The binder, an antibody Fv, covered a surface of an Arthrobacter HTH gntR-type domain-containing protein made up of the N-terminal segment, one face of a helix and the loop beyond it.

Target: MLIRLTPDNASPLHEQIAGAIRQGILEGSLVDGERLPAAKALGESLGVSLHTVLHAYQDLRGQGLIELRRGRGAVVTAPETASREHATRILDEAARQLAGLGLSTETTLALFRQRLDRGKAS

Starting design: VH: QVQLVESGGGLVQPGGSLRLSCAASGLTFSYSAMNWVRQAPGKGLEWVSVIIWKDQTYYADSVKGRFTISRHNSKNTLYLEMNSLRPEDTAVYYCARALFPILLGMNVWGQGTTVTVSS VL: DIQLTQSPSSLSASVGDRVTITCQASQDIGHNLNWYQQKPGKAPKLLIYDADFLRTGVPSRFSASGSGTDFTFTISSLQPEDIATYYCQHLYLGSIPSATFGGGTKVEIK

Backbone model:
Amino acid sequence: MLIRLTPDNASPLHEQIAGAIRQGILEGSLVDGERLPAAKALGESLGVSLHTVLHAYQDLRGQGLIELRRGRGAVVTAPETASREHATRILDEAARQLAGLGLSTETTLALFRQRLDRGKAS
Amino acid sequence: QVQLVESGGGLVQPGGSLRLSCAASGLTFSYSAMNWVRQAPGKGLEWVSVIIWKDQTYYADSVKGRFTISRHNSKNTLYLEMNSLRPEDTAVYYCARALFPILLGMNVWGQGTTVTVSS
Amino acid sequence: DIQLTQSPSSLSASVGDRVTITCQASQDIGHNLNWYQQKPGKAPKLLIYDADFLRTGVPSRFSASGSGTDFTFTISSLQPEDIATYYCQHLYLGSIPSATFGGGTKVEIK
């Protein structure tokens, strides 16, 4: 399966799978309550191990984007559209203000991750 | 909301050329396999071409060497450049998106643009 | 080249009837088969993906099964709004990407 999940992509295969599903949810192509294939079936279709798909599904569950149902695959649990739109407006303003600081993207993301983790502890 | 809108169809003589466009909104191409699918009058659906990650392109044998699929990611626009057109290329041309790499079928379709190849 | 053979090419049934459409692949395609509905003058609509997964919002009277080379699509109780042409489709983006459609099955009310 040389081109389905390209080896020249720096991202691990499980991140590529999770990323595609997350993008589908964010754009509304995968709606709340939509069912995804069982992890075994998806792994067979993609030519990747069951473990790789389960890793992706567990990451999505940890992010609150899916629920897992035994033997039946996953069900999308997308956040409400209004909350996503509000979050986008906040992030756009933050990105505009940060653009002039000269930080690398990686440094900026690391700082943002740190702030999010502290915000959750509050 | 995800939407695809095709344009650029028309009447062209055999041997001529035509360029189709498909404007996308509400999706990004990073996680999309973008397809062209055609349907001749009164006939079934025929897959034409796909472009995926890193602009890898693939074609049905019936159009290979004559058609070129491309995209402009920042404009969210898909193209089909058609050369050496033949009467059998007469069809409605749809653009359609599958969510790459999870292969959930072509879940977004445009309404189509008509190409007529006739003397 | 993967070919999909749909049967029948057309059928006529009464409201409430069970309708069955088959799709046979020329080689083993695993679960990589989708089903589409196309009403006259409109673009196709994806109903079922990955052999048997019904899309959210598609009525439960639609179902499908199969793997490998033999696939079945069923409408358990045909309704007037189900008049359409139905297509099976293989979409595979592996080492040599392929996509192909079956020839279609036109479903009419008699």

The helix presented G19, A20, Q23 and G24, with E27 at its end, and the loop continued through S29, L30, V31, E34, R35 and P37. Binder residues are marked HC (heavy chain) or LC (light chain) and numbered sequentially along each chain; unmarked residues belong to the target. All structures and binding effects here came from computational prediction, not laboratory measurement. Each variant was built on the baseline, the best design up to that point.

## Variant 1: HC R97T + LC L93K

HC R97, in CDR-H3, formed a salt bridge with E27 and a hydrogen bond to S29, while LC L93, in CDR-L3, grazed I3. With both substitutions in the binder, predicted affinity fell. No reliable binding pose emerged. Threonine has neither the charge nor the reach of arginine, a plausible cause, although the new lysine may have contributed.

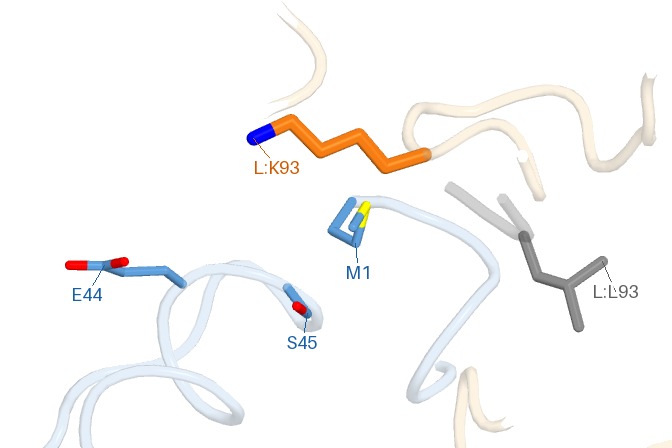
LC L93K overlaid on the baseline pose near M1, E44 and S45, with the old side chain gray, the new one orange and target residues blue. Each close-up shows one of several predicted models, with close polar atoms joined by dashes; a bond that most other predictions lack is treated as absent in the text.

## Variant 2: HC W53E + LC L93Y

HC W53, in CDR-H2, brushed T6, and LC L93 brushed I3. The bottom line was greatly improved predicted binding, and this pair entered the baseline. HC E53 found no stable partner, LC Y93 still only grazed I3, and LC R55 lost its salt bridge with E34. These contacts did not explain the gain, and neither substitution could be credited alone.

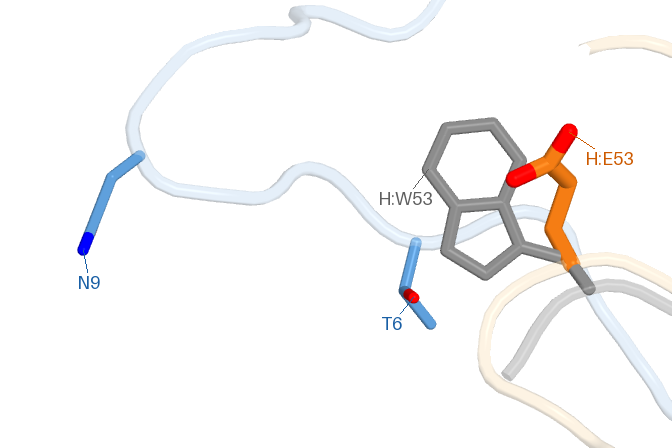
HC W53E with target residues T6 and N9.

## Variant 3: HC S32F + HC E53Q

Neither HC S32, in CDR-H1, nor HC E53 touched the target consistently. Modelled binding deteriorated sharply against the baseline, and the complex could not be placed with confidence. A phenyl ring in place of a small serine may have crowded the loop, but the loss of the glutamate's charge could also have mattered.

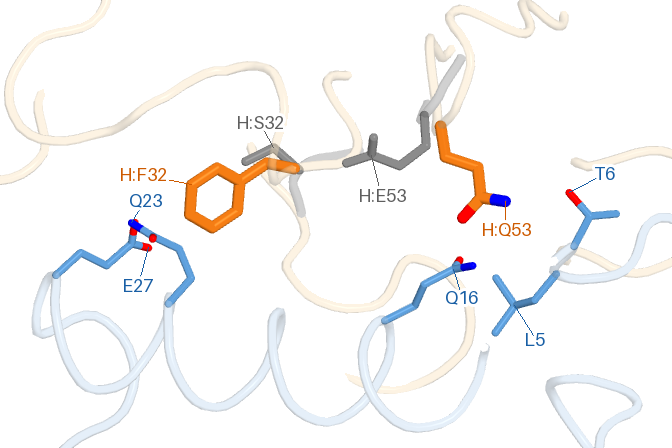
HC E53Q and HC S32F overlaid on the baseline pose, with L5, T6, Q16, Q23 and E27.

## Variant 4: HC Y31I + LC G94T

HC Y31, in CDR-H1, lay against Q16, G19, A20 and Q23, and LC G94, in CDR-L3, shared a backbone hydrogen bond with I3. When these substitutions went in, predicted affinity dropped steeply. The pose was uncertain. Isoleucine probably could not cover the helix as a flat ring did, and branched threonine may have resisted the backbone shape that glycine allowed.

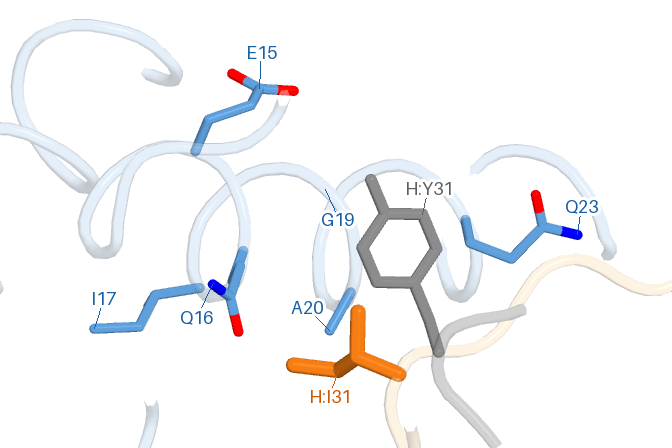
HC Y31I overlaid on the baseline pose, with E15, Q16, I17, G19, A20 and Q23.

## Variant 5: HC S32F + LC F53I

HC S32 had no lasting target contact, whereas LC F53, in CDR-L2, rested on R35. The net result was much poorer computed binding, with no dependable pose. An aromatic face suits the flat, charged end of arginine in a way isoleucine cannot match. However, HC S32F was present again and could have accounted for the drop.

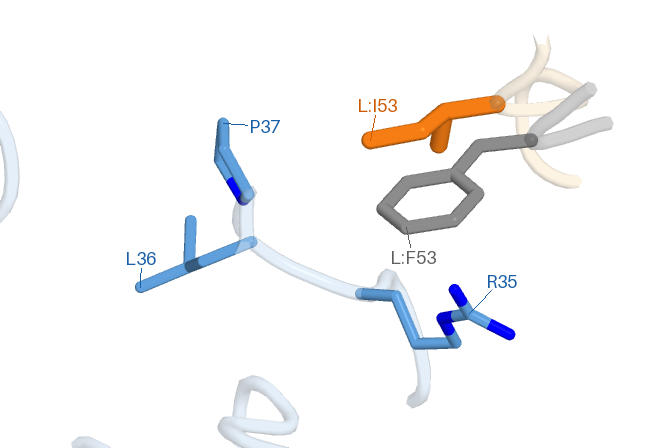
LC F53I with R35, L36 and P37.

## Variant 6: HC S32F + LC H31S

Like HC S32, LC H31 in CDR-L1 made no steady contact with the target. Predicted binding fell far below the baseline, again without a trustworthy pose. HC S32F had now accompanied large losses with three different partners. Although never tested alone, it was the likely cause, perhaps because its bulk disturbed the neighboring binding loops.

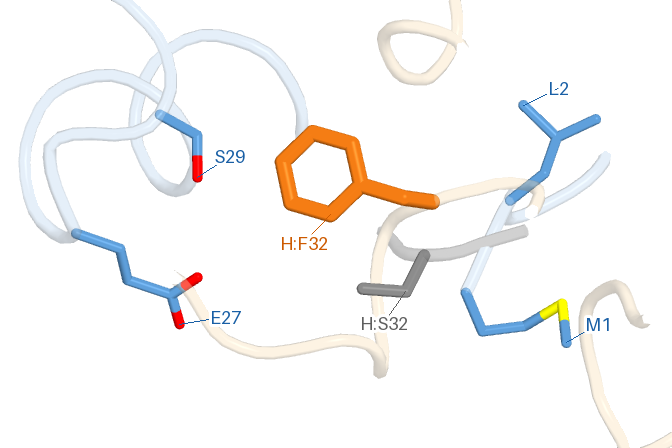
HC S32F with M1, L2, E27 and S29.

## Variant 7: HC K54I + HC F100V

HC K54, in CDR-H2, lightly touched T6 and D8, and HC F100, in CDR-H3, leaned on L5. With this pair installed, expected affinity fell. HC I54 had no stable contact. HC V100 still met L5, as HC Y31 and HC E53 now did, and HC P101 reached L2. These additions apparently did not offset losing a positive charge near D8, a large hydrophobic ring, or both.

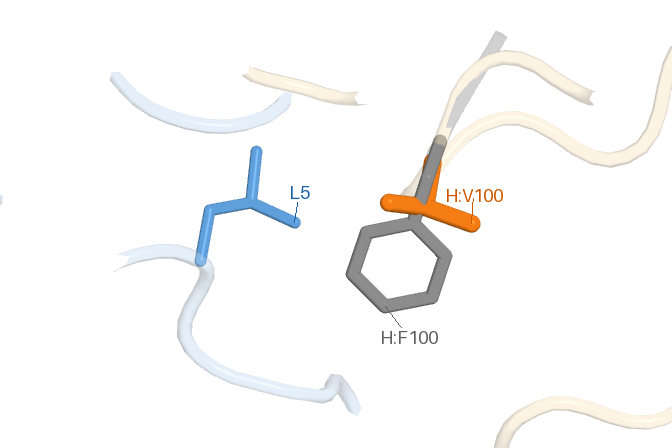
HC F100V with L5.

## Variant 8: HC R97Y + HC L103H

HC R97 held E27 and S29, and HC L103, also in CDR-H3, sat against S45. The upshot was far poorer predicted binding. No convincing pose was found. Tyrosine can donate a hydrogen bond but cannot form a salt bridge, which probably mattered at E27; exchanging leucine for polar histidine may have added to the cost.

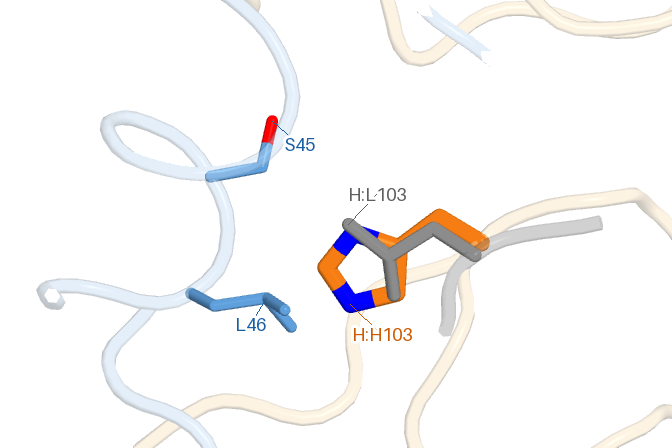
HC L103H with S45 and L46.

## Variant 9: HC G26Y + HC R97H

HC G26, in CDR-H1, skimmed E27, the salt-bridge partner of HC R97. Computed binding deteriorated greatly, and the pose was unresolved. Histidine is shorter than arginine and mostly uncharged at neutral pH. Every replacement of HC R97 had now accompanied a loss, suggesting a need for its long, positive side chain, though tyrosine at HC 26 could also have strained the loop.

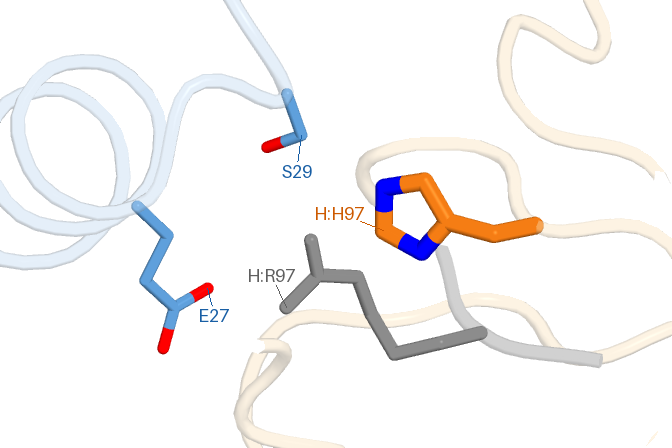
HC R97H with E27 and S29.

## Variant 10: LC Y49R + LC R55K

The framework residue LC Y49 lay against E34 and hydrogen-bonded to the R35 backbone; LC R55, in CDR-L2, grazed S29 and E34. With both substituted, predicted affinity held about level, and the baseline was kept. LC R49 preserved the backbone bond, and both new residues formed salt bridges with E34. HC N107 also bonded to S29, and LC F53 met E34. The cost of stripping water from charged groups may have cancelled these gains.

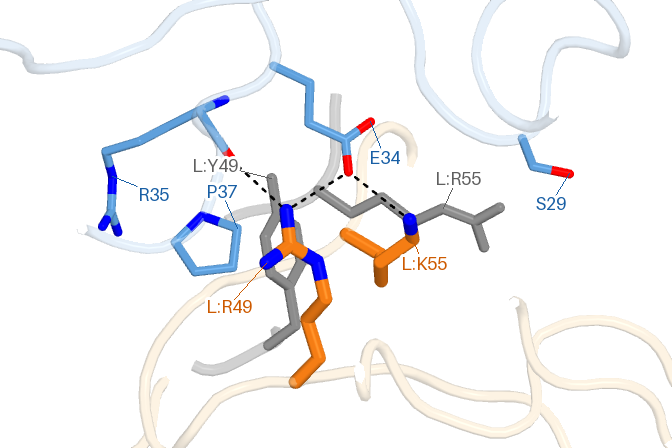
LC Y49R and LC R55K with S29, E34, R35 and P37.

## Variant 11: HC L99F + LC G94S

HC L99, in CDR-H3, nestled against G24 and L30, while LC G94 made its backbone bond with I3. The bottom line was poorer modelled binding. HC F99 kept the same partners, but LC S94 lost the bond and only brushed M1 and L2. That loss was the more visible explanation, although a poorer fit of the larger ring could not be excluded.

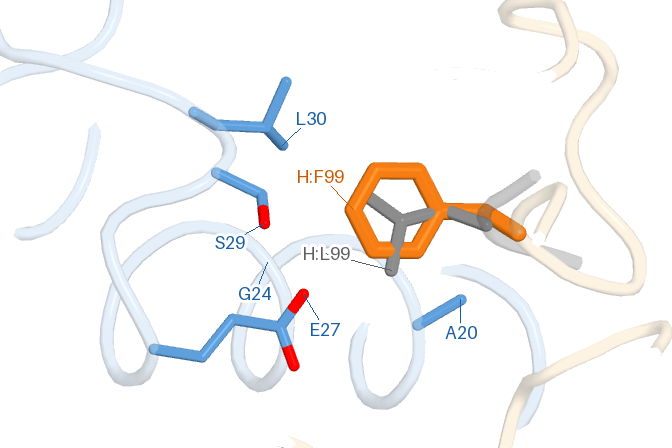
HC L99F with A20, G24, E27, S29 and L30.

## Variant 12: HC L27M + HC K54N

HC L27, in CDR-H1, made glancing contact with E27, as HC K54 did with T6 and D8. Predicted binding declined relative to the baseline. HC M27 still grazed E27, and HC N54 grazed T6, D8 and N9. Such similar contacts explained little, but both replacements of HC K54 had removed a positive charge near acidic D8, a possible common cause.

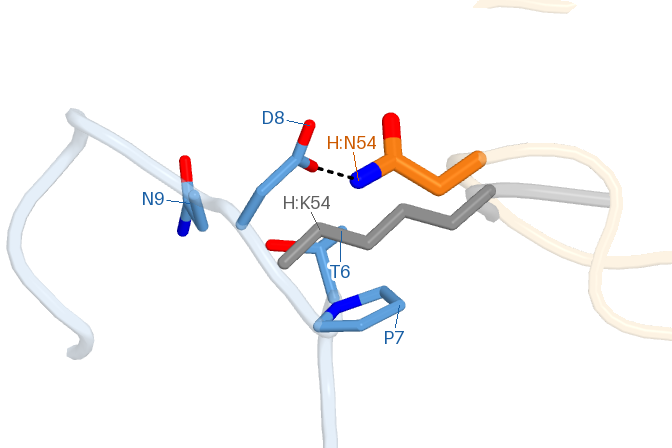
HC K54N with T6, P7, D8 and N9.

## Variant 13: LC Y49F + LC G94S

LC Y49 touched E34 and bonded to the R35 backbone, and LC G94 bonded to the I3 backbone. When both were replaced, computed affinity fell. LC F49, lacking the hydroxyl, rested on P37, and LC S94 rested on L2. LC N32 and LC D50 gained hydrogen bonds to S45, yet these apparently could not compensate for the lost bonds to R35 and I3.

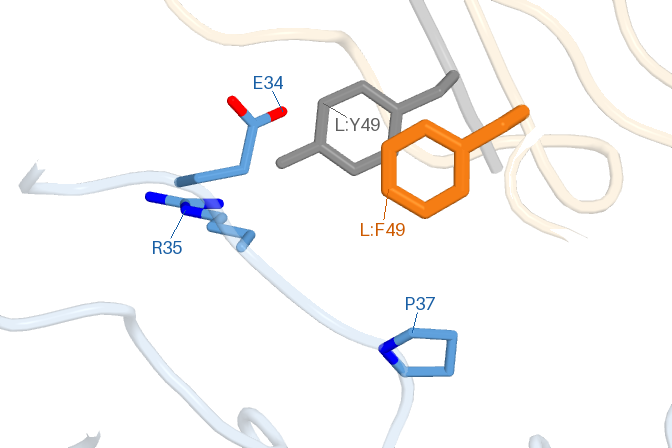
LC Y49F with E34, R35 and P37.

## Variant 14: HC S30L + LC F53E

HC S30, in CDR-H1, just reached Q23, and LC F53 lay on R35. The net effect was much poorer predicted binding. HC L30 brushed T6 and Q23, HC I102 gained contact with I17, and LC E53 merely skimmed R35 and L36, forming no salt bridge. R35 seemed to prefer a ring to an opposite charge here, though the bulkier leucine might have shared responsibility.

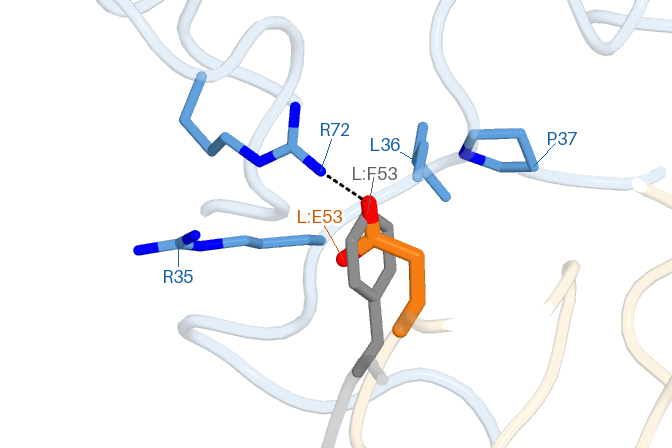
LC F53E with R35, L36, P37 and R72.

## Variant 15: HC Y31D + LC Y92V

HC Y31 covered the helix from Q16 to Q23, while LC Y92, in CDR-L3, had no consistent partner. Expected binding deteriorated markedly against the baseline, leaving no reliable pose. Small, charged aspartate would be a poor cover for the nonpolar patch at G19 and A20. Shrinking LC Y92 might also have altered its loop.

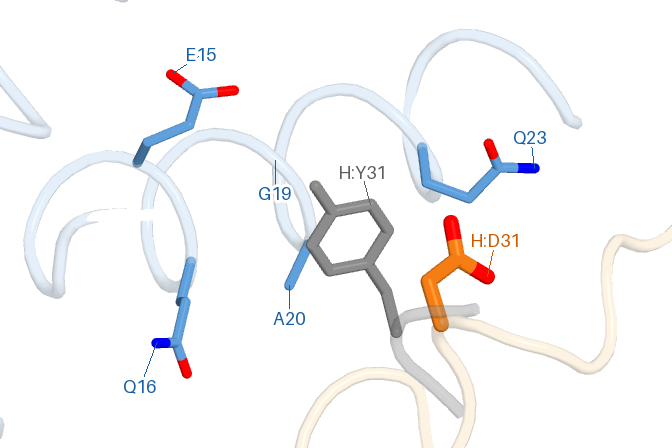
HC Y31D overlaid on the baseline pose, with E15, Q16, G19, A20 and Q23.

## Variant 16: HC Y31N + LC S95Y

HC Y31 lay along the same helix face, and LC S95, in CDR-L3, sat against L2. With these substitutions, predicted affinity plunged, and no pose was well supported. Hydrophobic, acidic and neutral polar replacements of HC Y31 had all accompanied large losses. The missing ring was the likely shared cause, although each came with a second substitution.

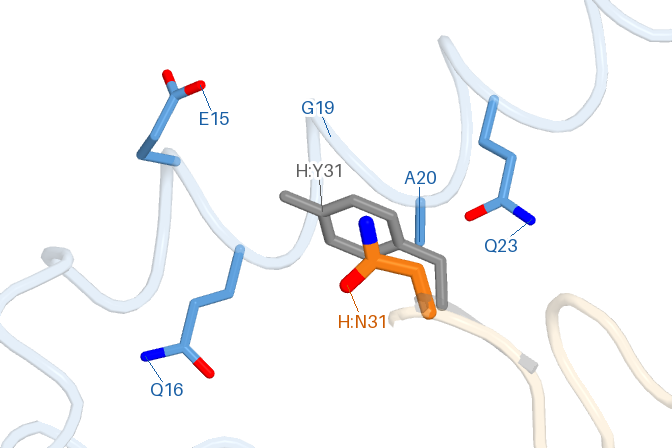
HC Y31N with E15, Q16, G19, A20 and Q23.

## Variant 17: HC S30A + LC T56V

HC S30 grazed Q23; LC T56, in CDR-L2, touched V31 and hydrogen-bonded to E34 through its backbone. The bottom line was improved predicted binding, and both substitutions were retained. HC A30 still only grazed Q23. LC V56 kept the backbone bond and lay against V31, G33 and E34, while LC Y93 settled onto I3 and formed a backbone bond with R4. Trading a hydroxyl for a methyl plausibly suited nonpolar V31, but neither substitution was isolated.

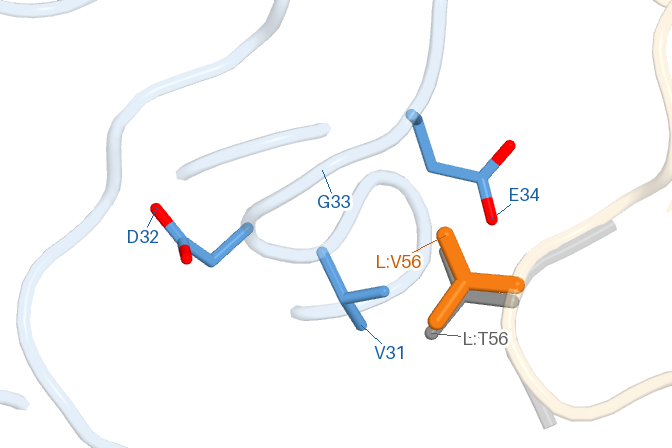
LC T56V with V31, D32, G33 and E34.

## What the target favored

The best design carried HC S30A + HC W53E + LC T56V + LC L93Y. Its predicted binding was far better than that of the starting design, with moderate confidence in the modelled interface.

Final design: VH: QVQLVESGGGLVQPGGSLRLSCAASGLTFAYSAMNWVRQAPGKGLEWVSVIIEKDQTYYADSVKGRFTISRHNSKNTLYLEMNSLRPEDTAVYYCARALFPILLGMNVWGQGTTVTVSS VL: DIQLTQSPSSLSASVGDRVTITCQASQDIGHNLNWYQQKPGKAPKLLIYDADFLRVGVPSRFSASGSGTDFTFTISSLQPEDIATYYCQHLYYGSIPSATFGGGTKVEIK

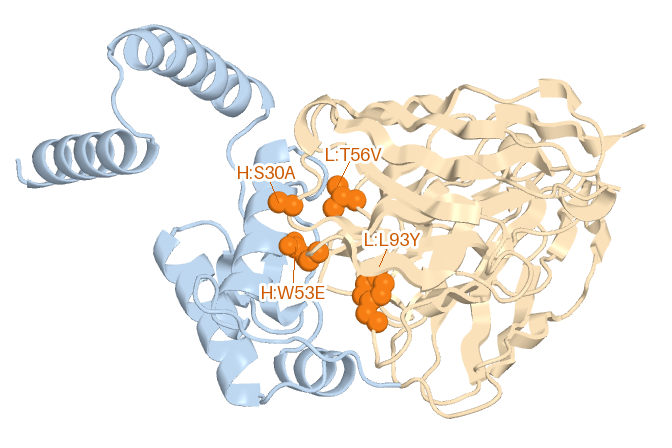
The whole final complex, with the target pale blue, the binder pale orange and side chains that differ from the start as orange spheres.

Because substitutions came in pairs, preferences at single positions remained inferences. Along the helix, the predictions favored an aromatic ring at HC 31 over G19 and A20, and arginine at HC 97 for E27 and S29. Hydrophobic HC L99, HC P101, HC I102 and HC L104 covered the surface that included L5, I17, I21, L30 and P37.

At the target's loop, they favored a hydrogen-bond donor at LC 49 for the R35 backbone, an aromatic ring at LC 53 against R35, and valine at LC 56 beside V31. Near the N-terminus, they favored glycine at LC 94, tyrosine at LC 93 against I3, and lysine at HC 54, which formed a salt bridge with D8 in the final model. Glutamate at HC 53 accompanied the largest gain without an evident contact.

The predictions argued against bulk at HC 32, and possibly HC 30, and against giving up these rings, positive charges or bonds to the target's backbone. Extra salt bridges to E34 brought no predicted benefit.